# Shaping a nanobody against a DUF2442 protein

One glutamate stood out at this site: it sat on a strand of the target, with four side chains of the starting nanobody gathered around it. The target was a DUF2442 domain-containing protein from Bacillota. All structures and outcomes here were computed predictions, and none was tested experimentally.

Target sequence: MTGDIVRAQPLEDTILEIEYENGEVRVVNITPFLKGSLFEPLKNDSFFRKVFVNEETGTITWPNGADLCPDVLYMHSVPVSYTQKTGRVHRSSSKTGRVQP

Starting nanobody: QVQLQESGGGLVQAGSSLRLACAATGSTFNIRYMGWYRQAPGKQRGMVAIIASGGGTLYADSVKGRFTISRDNAKNTVYLQMNSLKPEDTATYYCHAIQLLGSSPPRPPDGYWGQGTQVTVSS

The two are predicted to dock like this:
Amino acid sequence: MTGDIVRAQPLEDTILEIEYENGEVRVVNITPFLKGSLFEPLKNDSFFRKVFVNEETGTITWPNGADLCPDVLYMHSVPVSYTQKTGRVHRSSSKTGRVQP
Amino acid sequence: QVQLQESGGGLVQAGSSLRLACAATGSTFNIRYMGWYRQAPGKQRGMVAIIASGGGTLYADSVKGRFTISRDNAKNTVYLQMNSLKPEDTATYYCHAIQLLGSSPPRPPDGYWGQGTQVTVSS
Repeated sequence: MTGDIVRAQPLEDTILEIEYENGEVRVVNITPFLKGSLFEPLKNDSFFRKVFVNEETGTITWPNGADLCPDVLYMHSVPVSYTQKTGRVHRSSSKTGRVQP
Repeated sequence: QVQLQESGGGLVQAGSSLRLACAATGSTFNIRYMGWYRQAPGKQRGMVAIIASGGGTLYADSVKGRFTISRDNAKNTVYLQMNSLKPEDTATYYCHAIQLLGSSPPRPPDGYWGQGTQVTVSS
């Protein structure tokens, strides 16, 4: 099972870049999931771009309540990078001050 | 700014192959995604394929198995090998790049488009 999604970034059209809590970054096309009345509004670009992460559930969500399961997204996505290993990042690095001997 | 220049379009018969190329120039740091979108007359533009700088690829279902996207990161160039072309592949093909600048002030990803190259597949 995948972990939670911690970041979602709309790219172009219905393409999302998503980051999982383990730092894995993947890209997925949402078009196959646009079925039924709850998901129809996502075909509008401005509404699609209102996606956000629900930090309580670890899912991505739109303002009308549509959401997508992290495991389903993972299965339809392709890997693109790892934030902690390949990116040039200094965020959260040890910021917490936690000591791990 | 990023400038994108496509090449390789043309008129071919069904079943033929074409290879598109797109070179990015200008401020090309951190172009995380490059890809191809296409638009037929009267239709909305749709994703064909994208490739991340790390090599991950995503394809539209209608082109899987027939099209292959590849990328030369040193040249900031993306290629689309199109095999087994069908009349329904007829469209203007647009190169697209998405830039994410890590050290610049945060902003929405910058998306850049080429001028487009026409691919016409006759039966």

Numbering runs sequentially along each chain, without an antibody scheme. That glutamate, target Glu12, met framework residues Tyr37, Arg45 and Trp113, plus His96 of CDR3. CDR1 engaged target Glu17, while CDR2 lay against target Ile15, Val28, Val78 and Val80. Each candidate was made from, and compared with, the best design so far, called the reference.

## 1. Threonine in place of Ile50, leucine in place of Ile98

Ile50 in CDR2 rested against target Ile15, and Ile98 in CDR3 against target Leu11. Changing both was predicted to be severely damaging, and no reliable pose emerged. Threonine is smaller and more polar than isoleucine, and leucine branches differently, so either could have spoiled a hydrophobic fit.

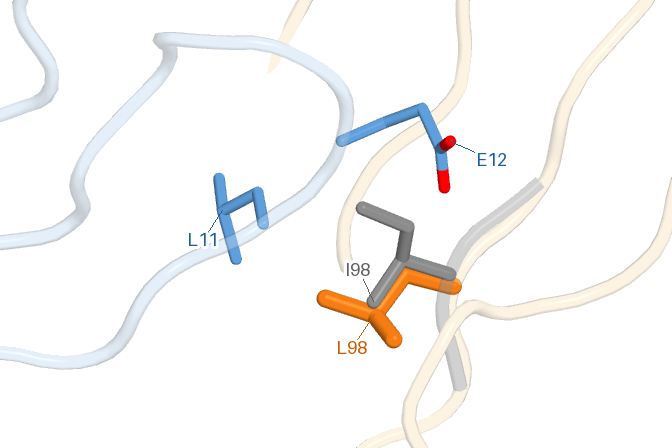
Leucine in place of Ile98 with target Leu11 and Glu12, showing the old side chain in gray, the new in orange and target residues in blue. Throughout, dashed lines are the polar contacts of just the one model drawn; the description keeps to bonds found in a majority of the models.

## 2. Proline in place of Gly54, tyrosine in place of Thr57

These CDR2 residues only brushed the target, Gly54 at Val80 and Thr57 at Val78. The pair was predicted to be highly damaging, leaving the nanobody's placement uncertain. Proline may have prevented a backbone shape open to glycine, although the bulky tyrosine could also have been responsible.

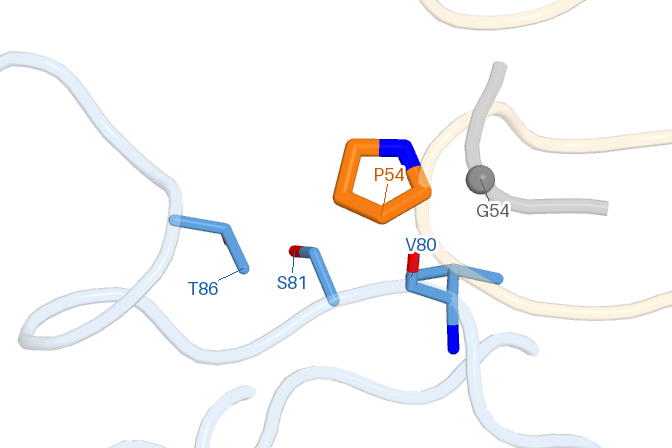
Proline in place of Gly54, with target Val80, Ser81 and Thr86.

## 3. Glycine in place of Ala52, asparagine in place of Thr57

In CDR2, Ala52 packed against target Val80, while Thr57 grazed target Val78. This candidate was predicted to be very damaging and had no dependable pose. Glycine removes a packing methyl group and loosens the backbone, a plausible cost that could not be separated from the asparagine's effect.

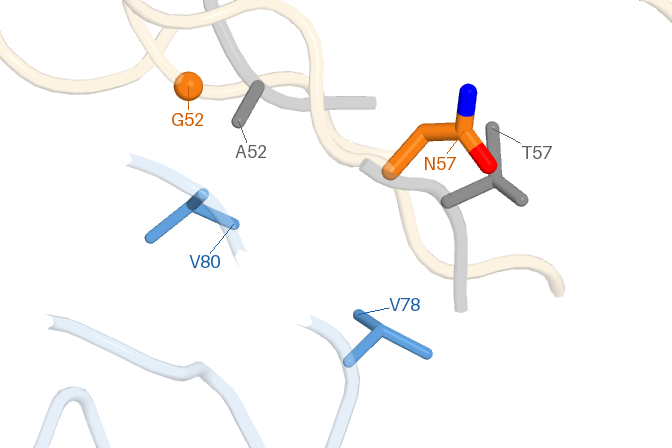
Asparagine in place of Thr57 and glycine in place of Ala52, with target Val78 and Val80.

## 4. Tryptophan in place of Tyr33

Tyr33 in CDR1 lay against target Leu11, Glu17 and Val27 and hydrogen-bonded to that glutamate. On its own, the mutation was predicted to be severely damaging. The complex could not be modelled confidently. Aromatic character was apparently insufficient: tryptophan is larger and holds its hydrogen-bond donor in a different place.

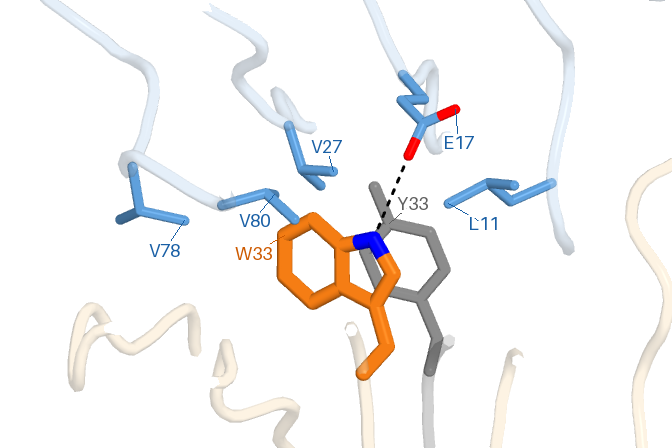
Tryptophan in place of Tyr33, with target Leu11, Glu17, Val27, Val78 and Val80.

## 5. Glutamate in place of Tyr33

This mutation removed the same ring from target Leu11 and Val27, along with the hydroxyl bonded to target Glu17. Glutamate was predicted to be strongly damaging, with no trustworthy pose. It probably put negative charge beside another acid while giving up hydrophobic contact.

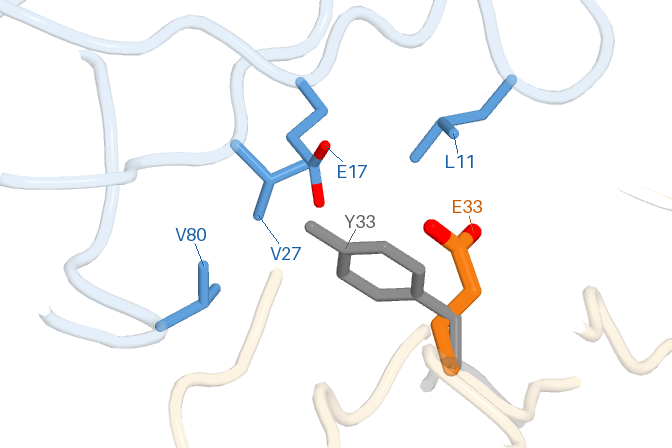
Glutamate in place of Tyr33, with target Leu11, Glu17, Val27 and Val80.

## 6. Threonine in place of Tyr33

Threonine offered a hydroxyl like the one Tyr33 presented to target Glu17, on a much shorter side chain. The exchange was predicted to be highly damaging, and the pose was unresolved. Threonine likely lacked both the reach and the packing surface of the ring.

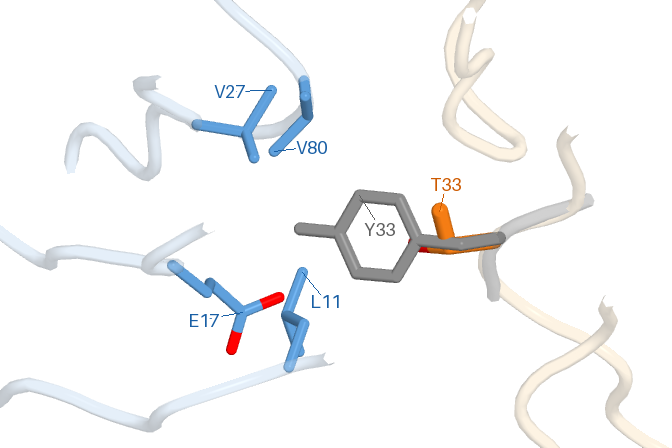
Threonine in place of Tyr33, with target Leu11, Glu17, Val27 and Val80.

## 7. Arginine in place of Ser103, lysine in place of Gly111

Neither CDR3 residue had a steady contact with the target. Together, the mutations were predicted to be advantageous, and both entered the reference.

Lys111 formed a salt bridge with target Glu12 and a hydrogen bond to the backbone of target Leu11, despite lying near the positive target Arg49. Binder His96 also gained a hydrogen bond to Glu12. Arg103 found no consistent partner, so the lysine offered the more visible explanation, though it was not tested alone.

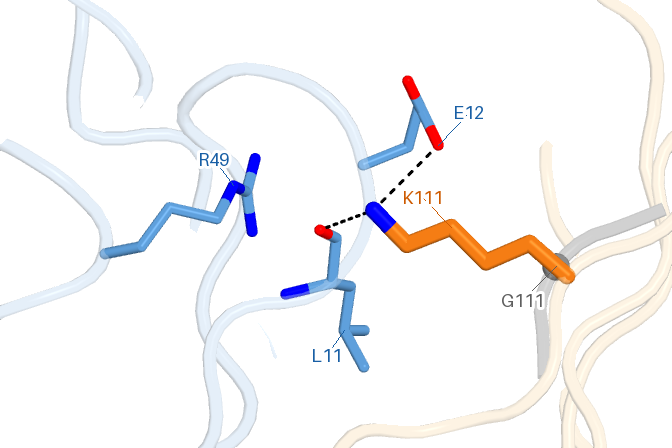
Lysine in place of Gly111, with target Leu11, Glu12 and Arg49.

## 8. Alanine in place of Thr57

Thr57 in CDR2 made only glancing contact with target Val78. Trimming it was predicted to be advantageous, and alanine was carried forward. Ala57 still just grazed Val78. Elsewhere, binder Lys111 gained packing against target Glu12, and binder Tyr33 lost it against target Val27. These shifts did not clearly explain the gain.

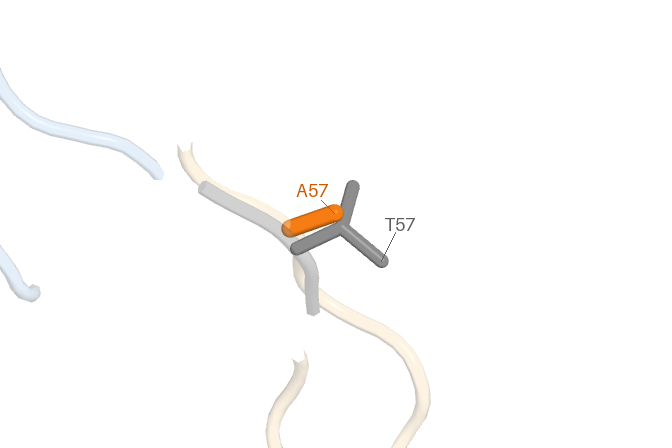
Alanine in place of Thr57, with no target residue near enough to draw.

## 9. Valine in place of Ala52, histidine in place of Arg107

Ala52 sat against target Val80, and Arg107 in CDR3 lightly touched target Gln9. The combination was predicted to be severely damaging. Val52 still packed against Val80, whereas His107 had no lasting contact. A branched side chain may have crowded a spot suited to alanine, but the contacts alone did not account for so large a loss.

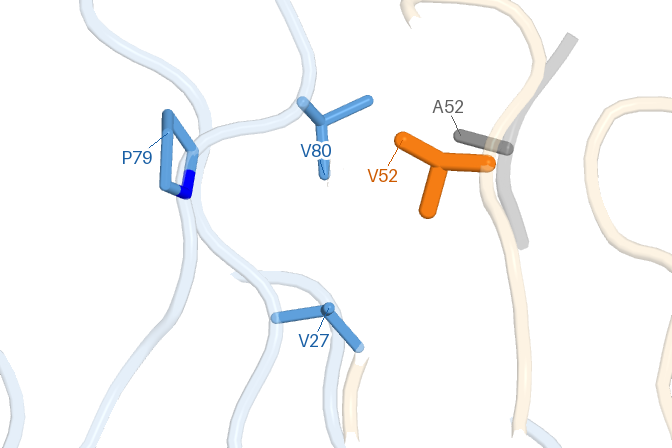
Valine in place of Ala52, with target Val27, Pro79 and Val80.

## 10. Tyrosine in place of Arg32, phenylalanine in place of Ser104, asparagine in place of Lys111

Arg32 in CDR1 formed a salt bridge with target Glu17, close to target Arg7. In CDR3, Ser104 had no steady partner, while Lys111 held target Glu12 and the Leu11 backbone. Predicted to be very damaging, the trio yielded no reliable pose. Removing two salt-bridging side chains was a likely cause, with each mutation's share unknown.

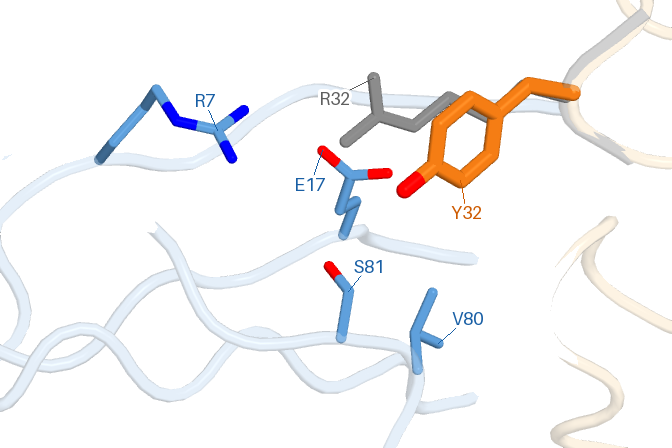
Tyrosine in place of Arg32, with target Arg7, Glu17, Val80 and Ser81.

## 11. Histidine in place of Tyr33, valine in place of Ile50

In the reference, Tyr33 contacted target Leu11 and Glu17, and Ile50 leaned on target Ile15. Shrinking both was predicted to be strongly damaging.

His33 kept the hydrogen bond to Glu17 and packed against target Leu11, Val27 and Val80, but Val50 scarcely reached Ile15. Binder Lys111 also lost its packing against target Glu12. Retaining that hydrogen bond was apparently not enough, although either mutation could have caused the decline.

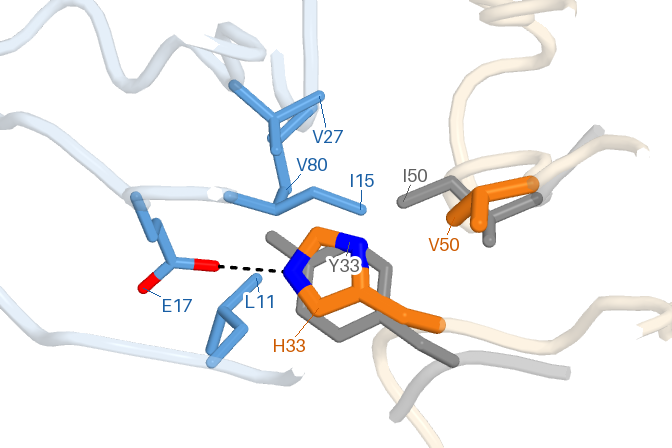
Histidine in place of Tyr33 and valine in place of Ile50, with target Leu11, Ile15, Glu17, Val27 and Val80.

## 12. Alanine in place of Gly56

Gly56 in CDR2 skimmed target Pro79. Adding a methyl group was predicted to be damaging. Ala56 made only faint contact with target Pro79 and Val80, while binder Tyr33 regained target Val27. The contacts offered no clear reason; the loop may have depended on glycine's backbone freedom.

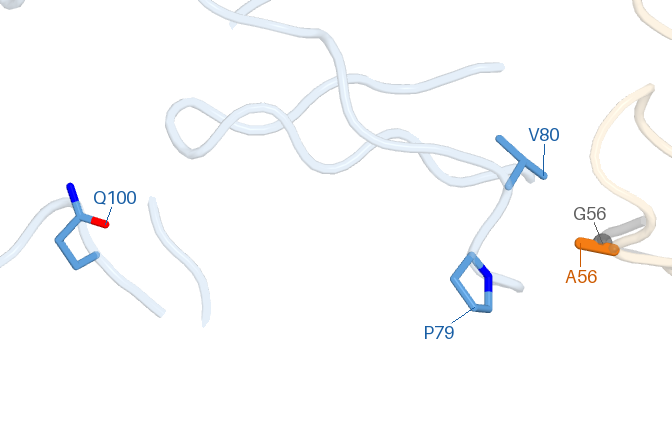
Alanine in place of Gly56, with target Pro79, Val80 and Gln100.

## 13. Glutamate in place of Gly56

The same position beside target Pro79 received a longer, charged side chain. This was predicted to be severely damaging, and no convincing pose remained. Beyond any backbone strain, a carboxylate may have been poorly suited to this nonpolar stretch of the target.

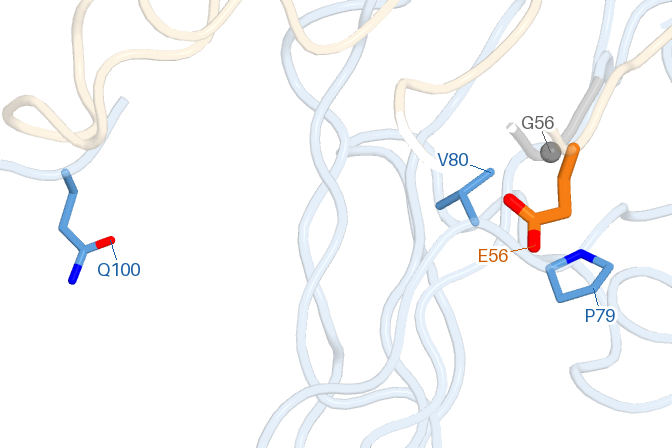
Glutamate in place of Gly56, with target Pro79, Val80 and Gln100.

## 14. Serine in place of Phe29, isoleucine in place of Ser53, arginine in place of Ser104

These residues, one from each CDR, all lacked steady target contacts. The set was predicted to be advantageous and became part of the reference.

Only Ile53 reached the target, lightly, at Val80 and Tyr82. Binder Arg32 and Tyr33 now packed against target Val80, and Tyr33 against target Val27 too. Tyr33 lost packing against target Glu17, as did binder Met47 against target Ile15. CDR1 may have settled more favorably around Val80, but no single mutation could be credited.

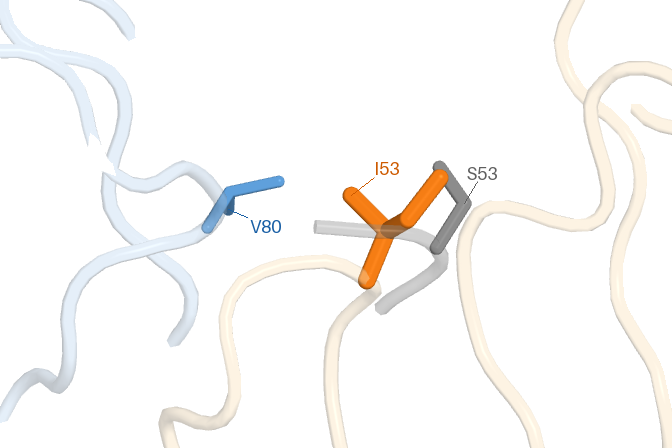
Isoleucine in place of Ser53, with target Val80.

## 15. Valine in place of Pro106, alanine in place of Pro109

Within CDR3, Pro106 had no persistent contact, while Pro109 rested on target Gln9. Replacing both prolines was predicted to be advantageous, and the pair was kept.

Val106 packed against target Gln9 and Leu11, and its backbone hydrogen-bonded to Gln9. Ala109 made no steady contact. Proline restricts the backbone and lacks an amide hydrogen, so the two replacements may have let the loop lie more comfortably against the target strand.

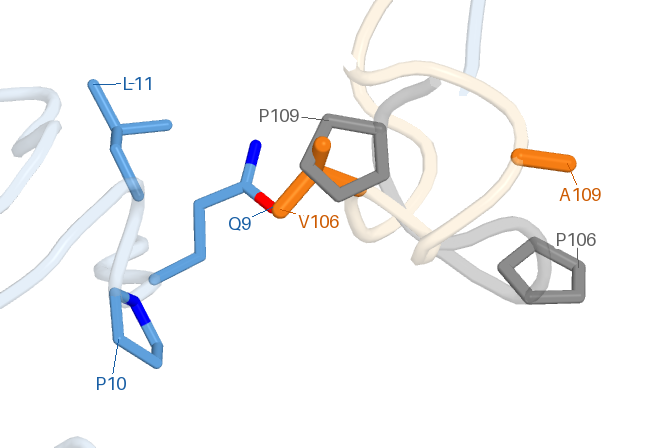
Valine in place of Pro106 and alanine in place of Pro109, with target Gln9, Pro10 and Leu11.

## 16. Isoleucine in place of Gly56

Gly56 now brushed target Val78 and Pro79. A hydrophobic side chain here was predicted to be damaging. Ile56 did pack against both, but target Val80 lost its packing with binder Arg32 and Tyr33 and its backbone hydrogen bond with binder Gly54. The local gain seemingly disturbed the surrounding fit, consistent with a need for glycine.

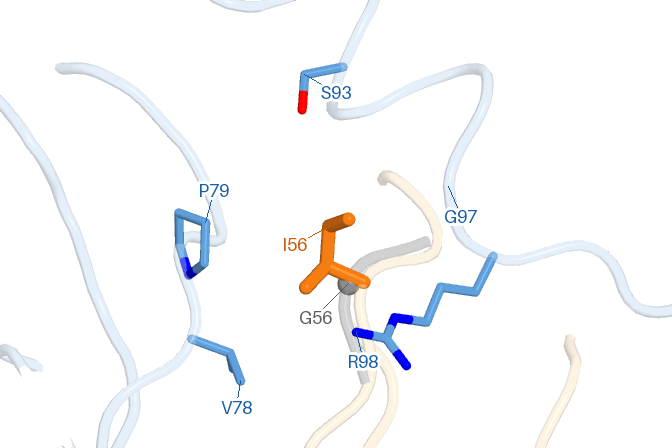
Isoleucine in place of Gly56, with target residues including Val78 and Pro79.

## 17. Threonine in place of Gly54, aspartate in place of Gly56 and Leu100

Gly54 shared a backbone hydrogen bond with target Val80, Gly56 grazed target Val78 and Pro79, and Leu100 in CDR3 just reached target Gln9. The three mutations were predicted to be highly damaging.

Thr54 hydrogen-bonded to the Val80 backbone and Asp56 packed against Pro79, while Asp100 had no stable contact. Binder Arg32 lost its packing against Val80. Losing two glycines may have strained CDR2, though the added charges could also have contributed.

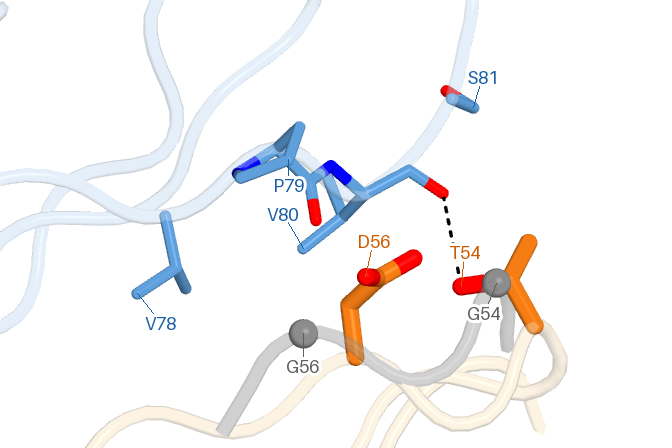
Threonine in place of Gly54 and aspartate in place of Gly56, with target Val78, Pro79, Val80 and Ser81.

## 18. Isoleucine in place of Tyr33, tryptophan in place of Arg104

Tyr33 covered target Leu11, Val27 and Val80 and hydrogen-bonded to target Glu17, whereas Arg104 only skimmed target Gln9. This candidate was predicted to be severely damaging.

Trp104 spread across target Arg7, Ala8, Gln9 and Glu17, but Ile33 hardly reached Leu11 and Val27 and could not supply the hydrogen bond. Given the earlier Tyr33 mutations, losing the tyrosine was the likelier cause. The tryptophan's own effect remained unknown.

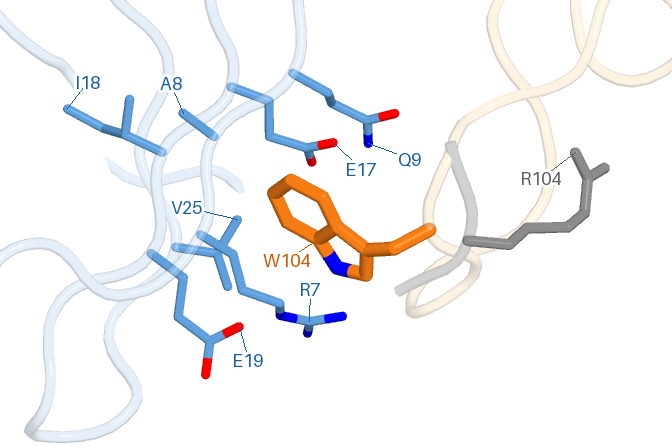
Tryptophan in place of Arg104, with target residues including Arg7, Ala8, Gln9 and Glu17.

## The resulting design and the target's preferences

Candidate 15 was the best overall, predicted to be far better than the start and modelled with a confident interface. It combined the mutations of candidates 7, 8, 14 and 15.

Final nanobody: QVQLQESGGGLVQAGSSLRLACAATGSTSNIRYMGWYRQAPGKQRGMVAIIAIGGGALYADSVKGRFTISRDNAKNTVYLQMNSLKPEDTATYYCHAIQLLGRRPVRPADKYWGQGTQVTVSS

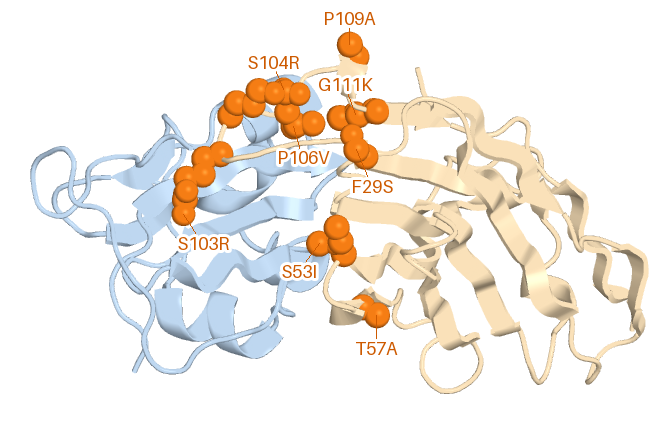
The whole final complex, with the target pale blue, the binder pale orange and side chains that differ from the start as orange spheres.

The predictions favored positive side chains facing the target's glutamates: binder Arg45 and Lys111 at Glu12, Arg32 at Glu17 and, in the final model, Arg103 at Glu19. The rings of binder Tyr37, His96 and Trp113 also enclosed Glu12.

The clearest preference was for tyrosine at binder position 33, pairing hydrophobic packing with a hydrogen bond to target Glu17. Around it, the favored design kept nonpolar matches: binder Ile50 on target Ile15, binder Ile98 and Val106 on target Leu11, binder Leu58 on target Val27, Val28 and Val78, and the small binder Ala52 on target Val80. In CDR2, the predictions also favored Gly56 and Ala57, with less direct support for Gly54.

They argued against replacing Tyr33, adding a side chain at Gly56 (especially an acidic one) and, on evidence from combined mutations, removing the salt bridges or shrinking Ile50. New contacts that came at the expense of this core did not improve the predicted outcome.